# A nanobody against a Treponema thioredoxin-like protein

The target is a thioredoxin-like fold domain-containing protein from Treponema, possibly a single domain of it: MLVNVLTAGDDVSEKLKTYCNSLPDVDKKVMDASSDEGKSFMGAHGVSAAPMVVVLDEDGNDLLKTTDMSELEKFFS

The starting binder is a nanobody (VHH): QLQLVESGGGLVQAGGSMRLSCAASRNVYYYTVGWHRQAPGKQRELVAKIRLGRTDYADSVKGRFTISRDNTKNTVYLQMNSLKVEDTAVYYCAAGAYSFEPSYWGQGTQVTVSS

The predicted pose of the binder on its target:
């Protein structure tokens, strides 16, 4: 399972990034949404805007796609 | 690809009990895992689902069926008690996202309840 954080350089991005980086025992990746990597990821996973957290399984399927901190916290608890 | 393999189906008399198992090929801790069933000529319907210890049941099976899991075995169970003829169906294990549209399906196991 890989937790991907697409950032937009705003306060919401920092809150999402801080929360995801605190998670134990999961792999994390942070991408600037304006970067080539970020744009490629957004196209591949149907993300139209940043910030966004996209949780992928080992096959690359979406388990969660959200900007809502409450939904993100509920996914992990 | 995540694989789901159902077992435990068969023939049982009405009022009897049966336990289905769904073996996953890897850890499904953060997935919603559920049992669906499809009777002849009917649409597939959700029977029970489990995520992180939170369970939900179709009204038609509440109080009779129990979903559970053993994460050390990557296995999800459906305990079916007080079986009725109308429970006759192919039962499918499914796994998917938090917002739940299953991305993975097993092959199904037949459950037949005789009167």
């Amino acid at each position: 399972m890989l937790v991907n954080v697409l950032t937009a350089g705003d306060d919401v991005s920092e809150k999402l990034k801080t929360y995801c980086n605190s998670l134990p025992d999961v792999d994390k990746k942070v991408m600037d949404a304006s970067s080539d990597e970020g744009k490629s990821f957004m196209g591949a996973h149907g993300v139209s805007a940043a910030p966004m957290v996209v949780v992928l399984d080992e096959d690359g399927n979406d388990l969660l796609k959200t900007t809502d901190m409450s939904e993100l916290e509920k996914f992990f608890s | 690809q995540l694989q789901l393999v159902e077992s435990g189906g068969g023939l049982v008399q009405a009022g009897g009990s049966m336990r289905l198992s769904c073996a996953a090929s890897r850890n499904v801790y953060y997935y919603t895992v559920g049992w669906h069933r499809q009777a002849p000529g009917k649409q597939r319907e959700l029977v029970a689902k489990i995520r992180l210890g939170r369970t939900d049941y179709a009204d038609s099976v509440k109080g009779r069926f129990t979903i559970s899991r053993d994460n050390t075995k990557n296995t999800v169970y459906l305990q079916m008690n007080s079986l009725k003829v109308e429970d006759t169906a192919v039962y499918y294990c499914a796994a998917g996202a938090y917002s739940f549209e299953p991305s993975y399906w097993g092959q199904g196991t037949q459950v037949t309840v005789s009167s």

At the starting site, an acidic target loop carrying D57, E58 and D59 meets binder R26, Y31 and Y104. The target's hydrophobic M1, L63, F75 and F76 meet residues from the three binding loops, CDR1 to CDR3. Numbering is sequential along each chain and follows no antibody scheme.

Every structure and binding effect described here is computed rather than measured. Each step is compared with the baseline, the best design so far, and its mutations are carried forward only if they improve on it.

## Step 1: Y31R

Y31R, in CDR1, is predicted to weaken binding greatly. The tyrosine hydrogen-bonds to target D57 and rests against D57 and L63, whereas the variant cannot be placed reliably. A positive charge near an acidic loop is apparently no substitute for the phenol ring.

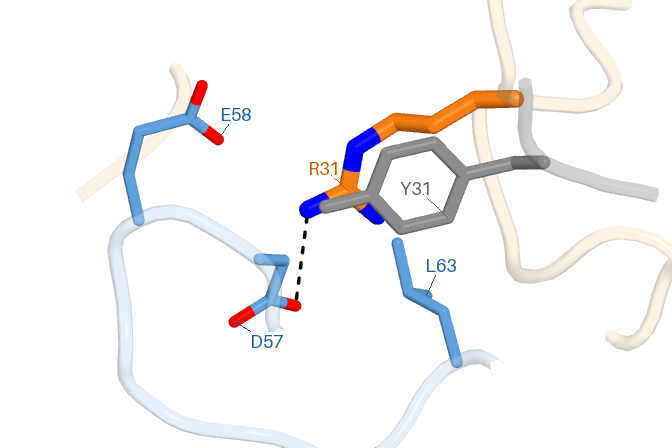
Y31R, with the old side chain in gray, the new one in orange, and target D57, E58 and L63 in blue. Dashes in these pictures mark polar contacts in a single prediction; the text goes by what most predictions agree on, which may be fewer bonds.

## Step 2: Y31F

With Y31F, predicted affinity is much lower. Phenylalanine keeps the ring but lacks the hydroxyl that can bond to target D57, and no convincing complex forms in the model. Since nothing else changes, the hydroxyl appears important.

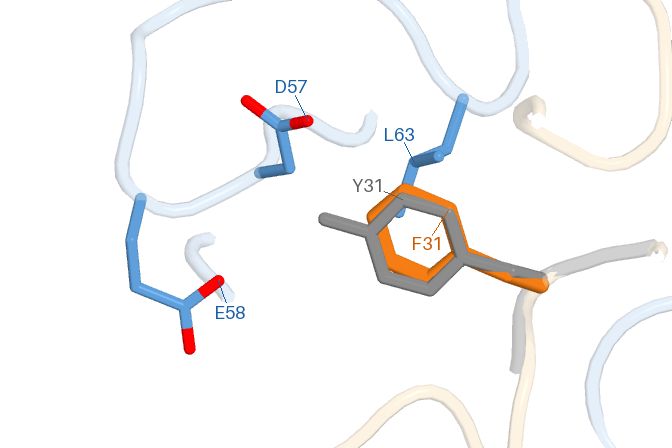
Y31F laid onto the baseline pose, beside target D57, E58 and L63.

## Step 3: Y31H/R51D

The Y31H/R51D variant is far less likely to bind, by the model. In the baseline, Y31 bonds to target D57, and R51 in CDR2 bonds to the backbone of target F75. Histidine has a shorter reach and aspartate reverses the charge, but the variant's placement is uncertain and either could be responsible.

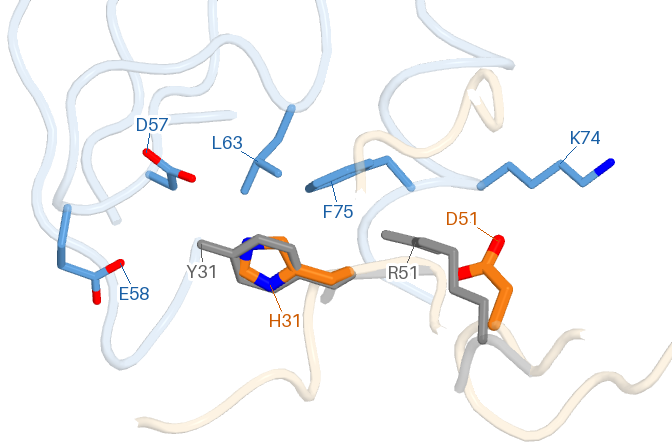
Y31H/R51D laid onto the baseline pose, with target D57, L63, K74 and F75.

## Step 4: A97L

A97L, in CDR3, sharply lowers predicted affinity. The alanine's methyl group sits against target L63, and the leucine variant has no dependable pose. Leucine may fit poorly in this arrangement, although no modelled contact confirms that.

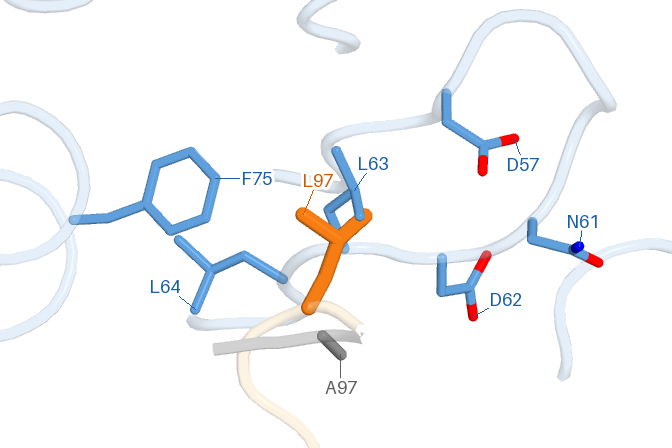
A97L superimposed on the baseline pose, near target D62, L63, L64 and F75.

## Step 5: Y31W/R51M

Together, Y31W/R51M are predicted to weaken binding severely. Tryptophan lacks the hydroxyl suited to target D57, and methionine's side chain cannot donate a hydrogen bond to the target F75 backbone. The complex is poorly defined, and the two effects cannot be separated.

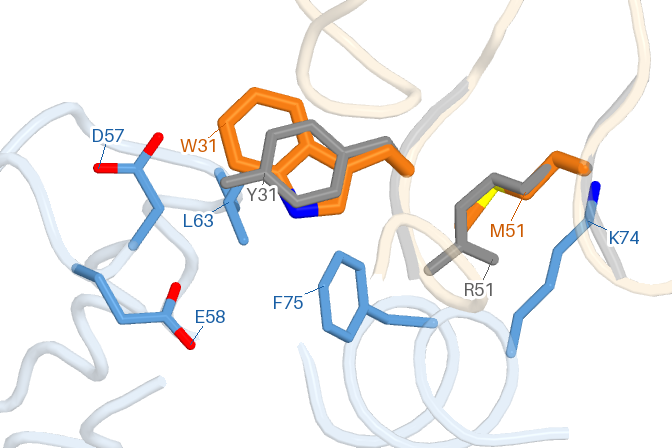
Y31W/R51M laid onto the baseline pose, with target D57, L63 and F75.

## Step 6: Y30V

Y30V makes the nanobody much less likely to bind, by the model. This CDR1 tyrosine lies against target M1, F75 and F76. The valine variant finds no reliable orientation, perhaps because its side chain, though hydrophobic, is too short to span the patch.

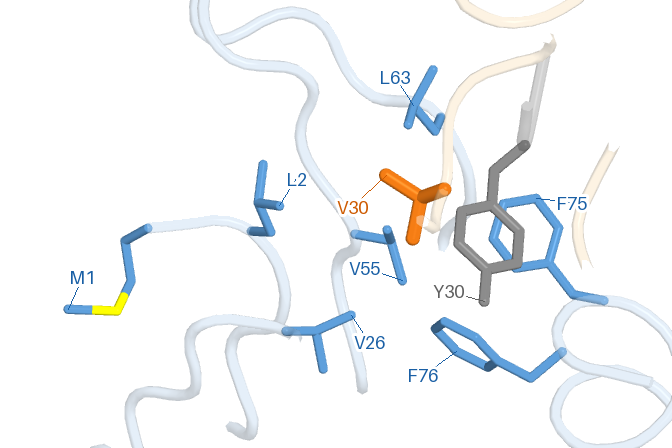
Y30V among target M1, V26, F75 and F76.

## Step 7: Y98P

Predicted affinity is much higher with Y98P, in CDR3, and this variant becomes the baseline. Y98 touches target E71 and F75 and makes a backbone hydrogen bond with target L63. Proline keeps only the F75 contact, and the nanobody shifts on the target.

Binder N27 now hydrogen-bonds to target D25, and binder L2 meets target E58. The backbone bonds from binder Q1 and L2 to target D59 disappear, as does the R26 salt bridge to target D57. Proline restricts backbone rotation and may shape CDR3 to favor the new arrangement.

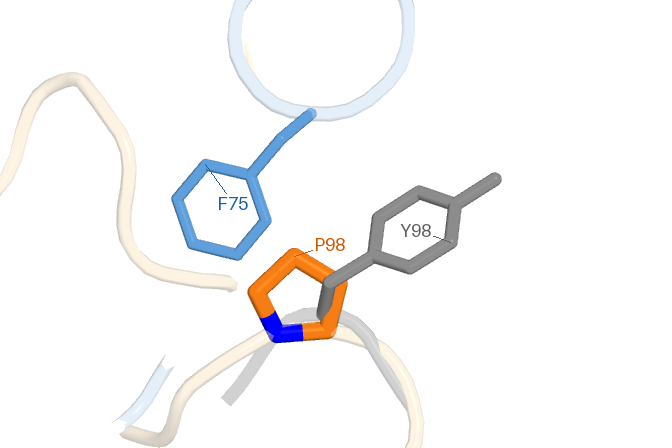
Y98P beside target F75, with the old binder laid onto the new pose.

## Step 8: R26I/Y30N

R26I/Y30N is predicted to weaken binding greatly. In the shifted baseline, R26 forms a salt bridge with target E58, while Y30 covers target M1, V26 and F76 and bonds to the P24 backbone. The variant gives up both charge and ring and cannot be placed with confidence; either loss could matter.

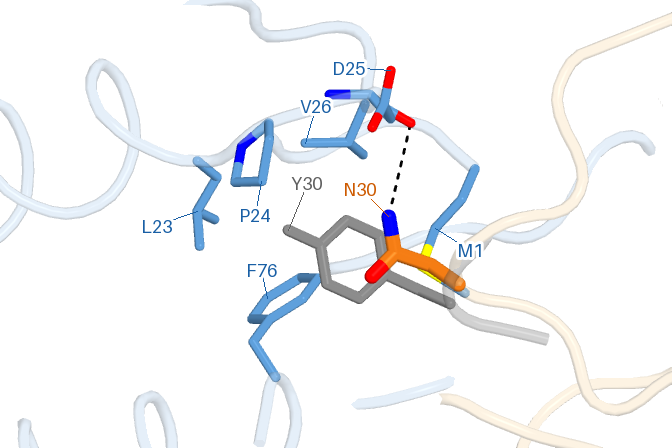
Y30N with target M1, P24, V26 and F76.

## Step 9: Y31H/A97W

By the model, Y31H/A97W is far less likely to bind. H31 still hydrogen-bonds to target E58 but no longer rests on target M1, which W97 now touches along with L63. The binder gains hydrogen bonds elsewhere, yet R26 loses its salt bridge to target E58, N27 its bond to target D25, and P98 its contact with target F75. The added bulk may unsettle the interface.

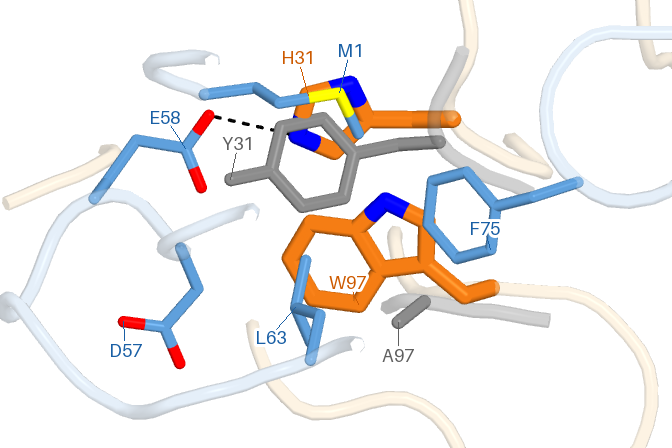
Y31H/A97W with target M1, E58, L63 and F75.

## Step 10: R54Q

R54Q, in CDR2, leaves predicted affinity about the same and is not kept. Arginine bonds to the backbone of target S77, while glutamine makes no lasting contact. That bond therefore seems dispensable.

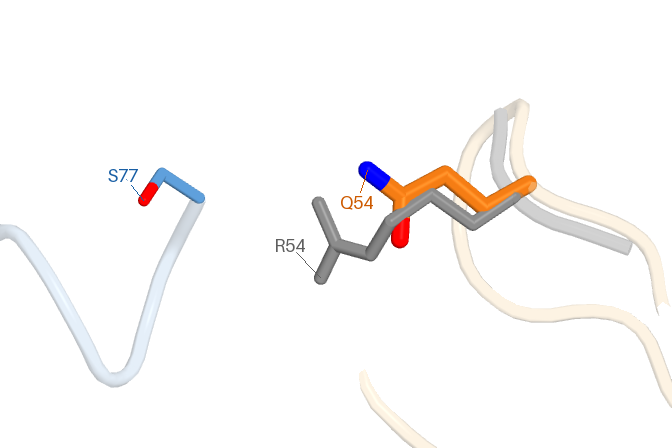
R54Q beside target S77.

## Step 11: Y31H

On its own, Y31H lowers predicted affinity. Histidine retains contact with target M1 and a hydrogen bond to E58, but loses tyrosine's packing against E58 and its bond to that residue's backbone. The binder's R26 salt bridge also goes, and new backbone bonds elsewhere apparently do not compensate. The larger drop in step 9 suggests that A97W adds a penalty there.

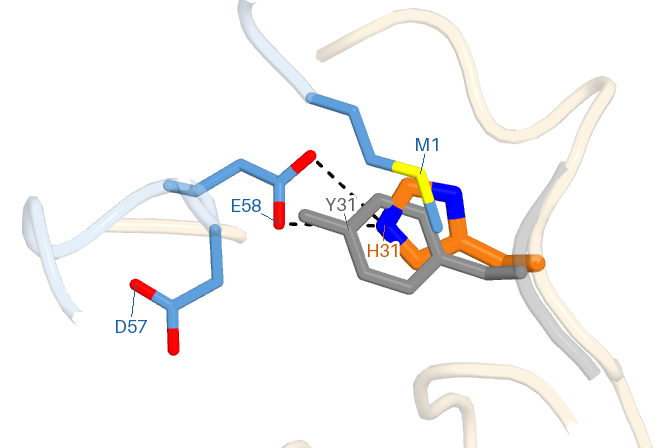
Y31H with target M1, D57 and E58.

## Step 12: N27G/Y29E

The CDR1 pair N27G/Y29E gives much lower predicted affinity. Both original residues lie against target D25, with N27 hydrogen-bonding to it, and the variant has no trustworthy pose. Glycine may loosen the loop and glutamate may repel the aspartate, but neither is tested alone.

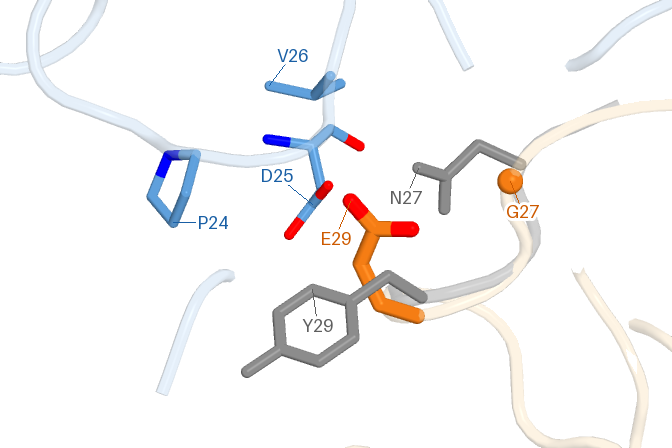
N27G/Y29E laid onto the baseline pose, near target P24, D25 and V26.

## Step 13: F100I

With F100I, in CDR3, the nanobody is about as likely to bind, by the model, so the baseline stands. Phenylalanine only grazes target L63, and isoleucine makes no consistent contact. There seems to be little to lose.

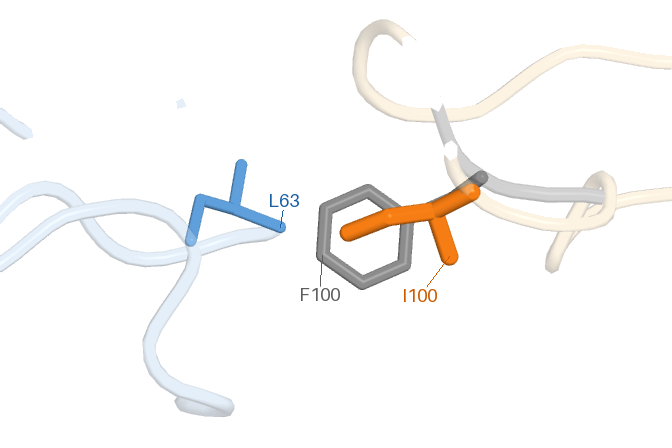
F100I near target L63.

## Step 14: A97I

Predicted affinity is essentially unchanged by A97I, which is set aside. Isoleucine keeps the contact with target L63; binder Y104 gains a bond to target D57, while P98 loses contact with target F75. The position thus tolerates some extra bulk. Step 4 differs in both side-chain shape and baseline pose, and either might explain the contrast.

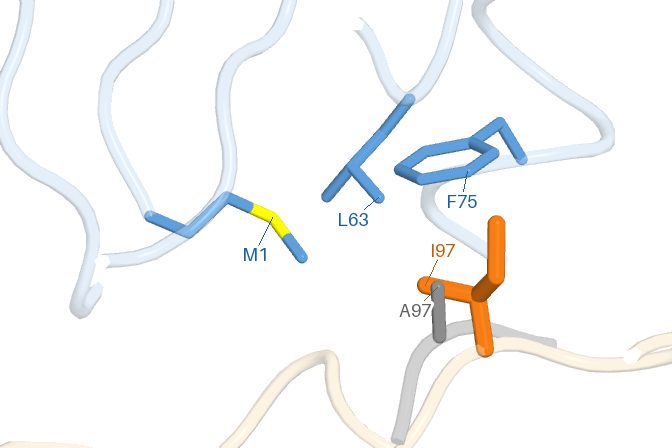
A97I with target M1, L63 and F75.

## Step 15: G96A

G96A, in CDR3, is predicted to strengthen binding and joins the baseline. Neither residue steadily touches the target, although binder R51 gains a bond to the backbone of target S77. Direct contacts do not explain the gain. Alanine allows fewer backbone conformations than glycine and may steady the loop.

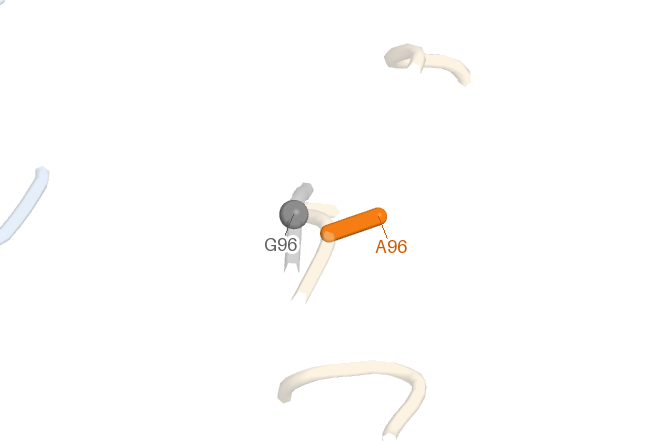
G96A, with no target residue close enough to be drawn.

## Step 16: N27K/F100W

The N27K/F100W variant is less likely to bind, by the model. Binder K27 gains a salt bridge to target D27 but loses the hydrogen bond to target D25, and W100 loses contact with target L63. Binder R26 and N71 also give up their bonds to target E58 and D25, respectively. The new charge pair seems insufficient to offset these losses, though neither mutation can be singled out.

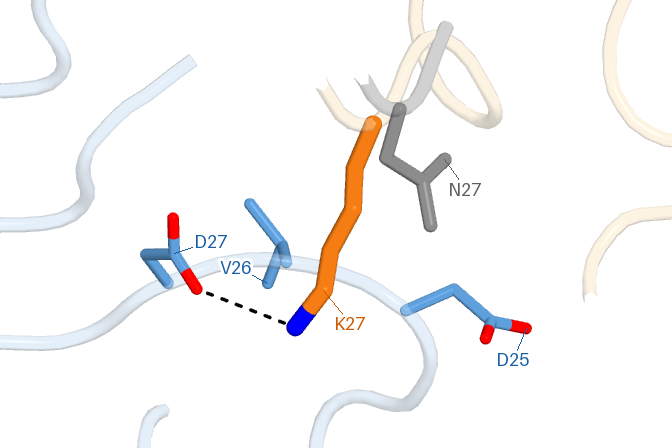
N27K beside target D25, V26 and D27.

## Step 17: L52F/F100Y

L52F/F100Y raises predicted affinity, and both mutations are carried forward. In CDR2, F52 rests against target S77 as leucine did. Y100 keeps its ring against target L63 and adds a hydrogen bond to that residue's backbone, while binder N71 loses its bond to target D25. The new hydroxyl is a plausible source of the gain, but the credit belongs to the pair.

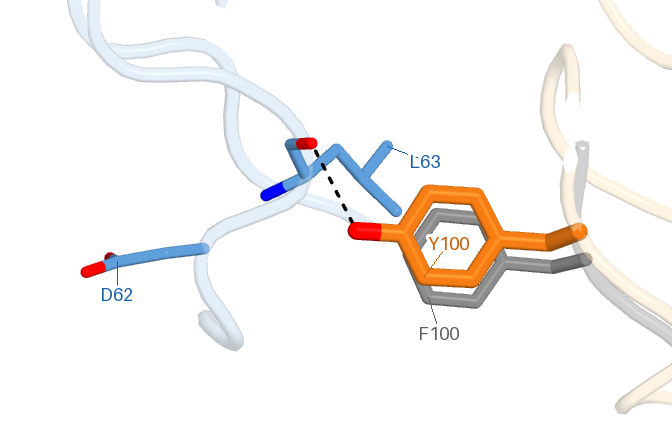
F100Y beside target D62 and L63.

## Step 18: Y31F

On this baseline, Y31F is predicted to weaken binding drastically. The tyrosine now lies against target M1 and E58 and hydrogen-bonds to E58; without its hydroxyl, the model settles on no clear complex. As in step 2, a bond to the acidic loop appears important, although the partner differs.

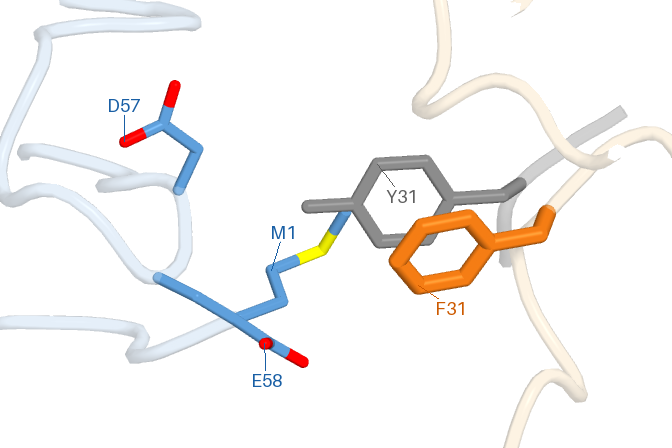
Y31F with target M1, D57 and E58.

## Step 19: F52L/P98G

Predicted affinity is far lower for F52L/P98G. L52 still touches target S77, but G98 loses target F75. Binder Y100 parts from target L63 and Y30 no longer rests on target P24, despite new hydrogen bonds elsewhere. A more flexible CDR3 is a reasonable inference, although the glycine is not tested alone.

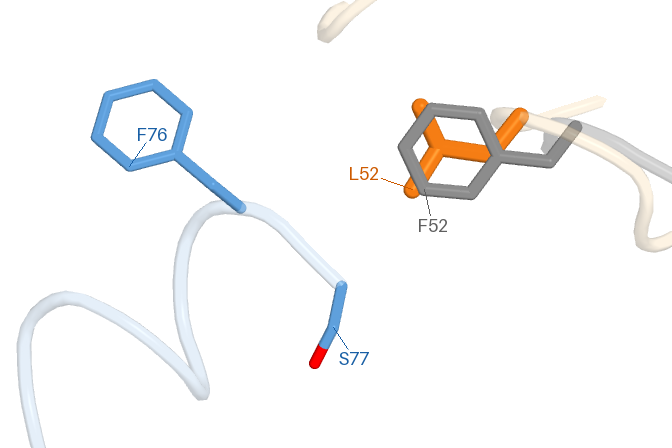
F52L beside target F76 and S77.

## The design with L52F/G96A/Y98P/F100Y

The highest-ranked variant is the baseline from step 17, with far higher predicted affinity than the start and a confidently modelled interface.

Its sequence is: QLQLVESGGGLVQAGGSMRLSCAASRNVYYYTVGWHRQAPGKQRELVAKIRFGRTDYADSVKGRFTISRDNTKNTVYLQMNSLKVEDTAVYYCAAAAPSYEPSYWGQGTQVTVSS

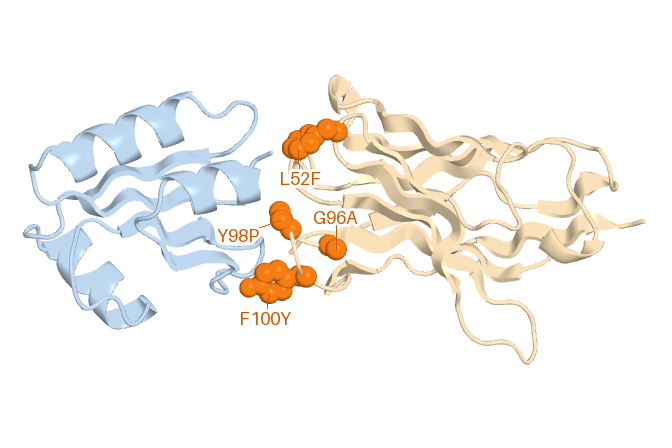
The whole final complex, with the target in pale blue, the binder in pale orange, and side chains that differ from the start as orange spheres.

## What the target wants from a binder

The predictions favor tyrosines at binder positions 30 and 31. Y30 spreads its ring over target M1, P24, V26 and F76, while Y31 combines packing with a hydrogen bond to target E58. Around them, R26 offers a positive charge to target E58, Y104 bonds to the same acidic loop, and N27 and Y29 meet target D25.

In CDR3, the model prefers residues that restrain the backbone, alanine at 96 and proline at 98. Alanine is enough at 97 to meet target L63, and isoleucine is tolerated in the shifted pose. Tyrosine at 100, bonding to the target L63 backbone, is favored together with phenylalanine at 52 against target S77. Binder R51 supplies hydrogen bonds to the nearby target backbone, whereas R54 appears replaceable.

The predictions argue against replacing Y31, even with phenylalanine, and against shortening Y30. Less directly, since the evidence comes from paired mutations, they discourage tryptophan at 97 and glycine at 27 or 98. Placing a positive charge near the target's acidic residues is not, by itself, enough to raise predicted affinity.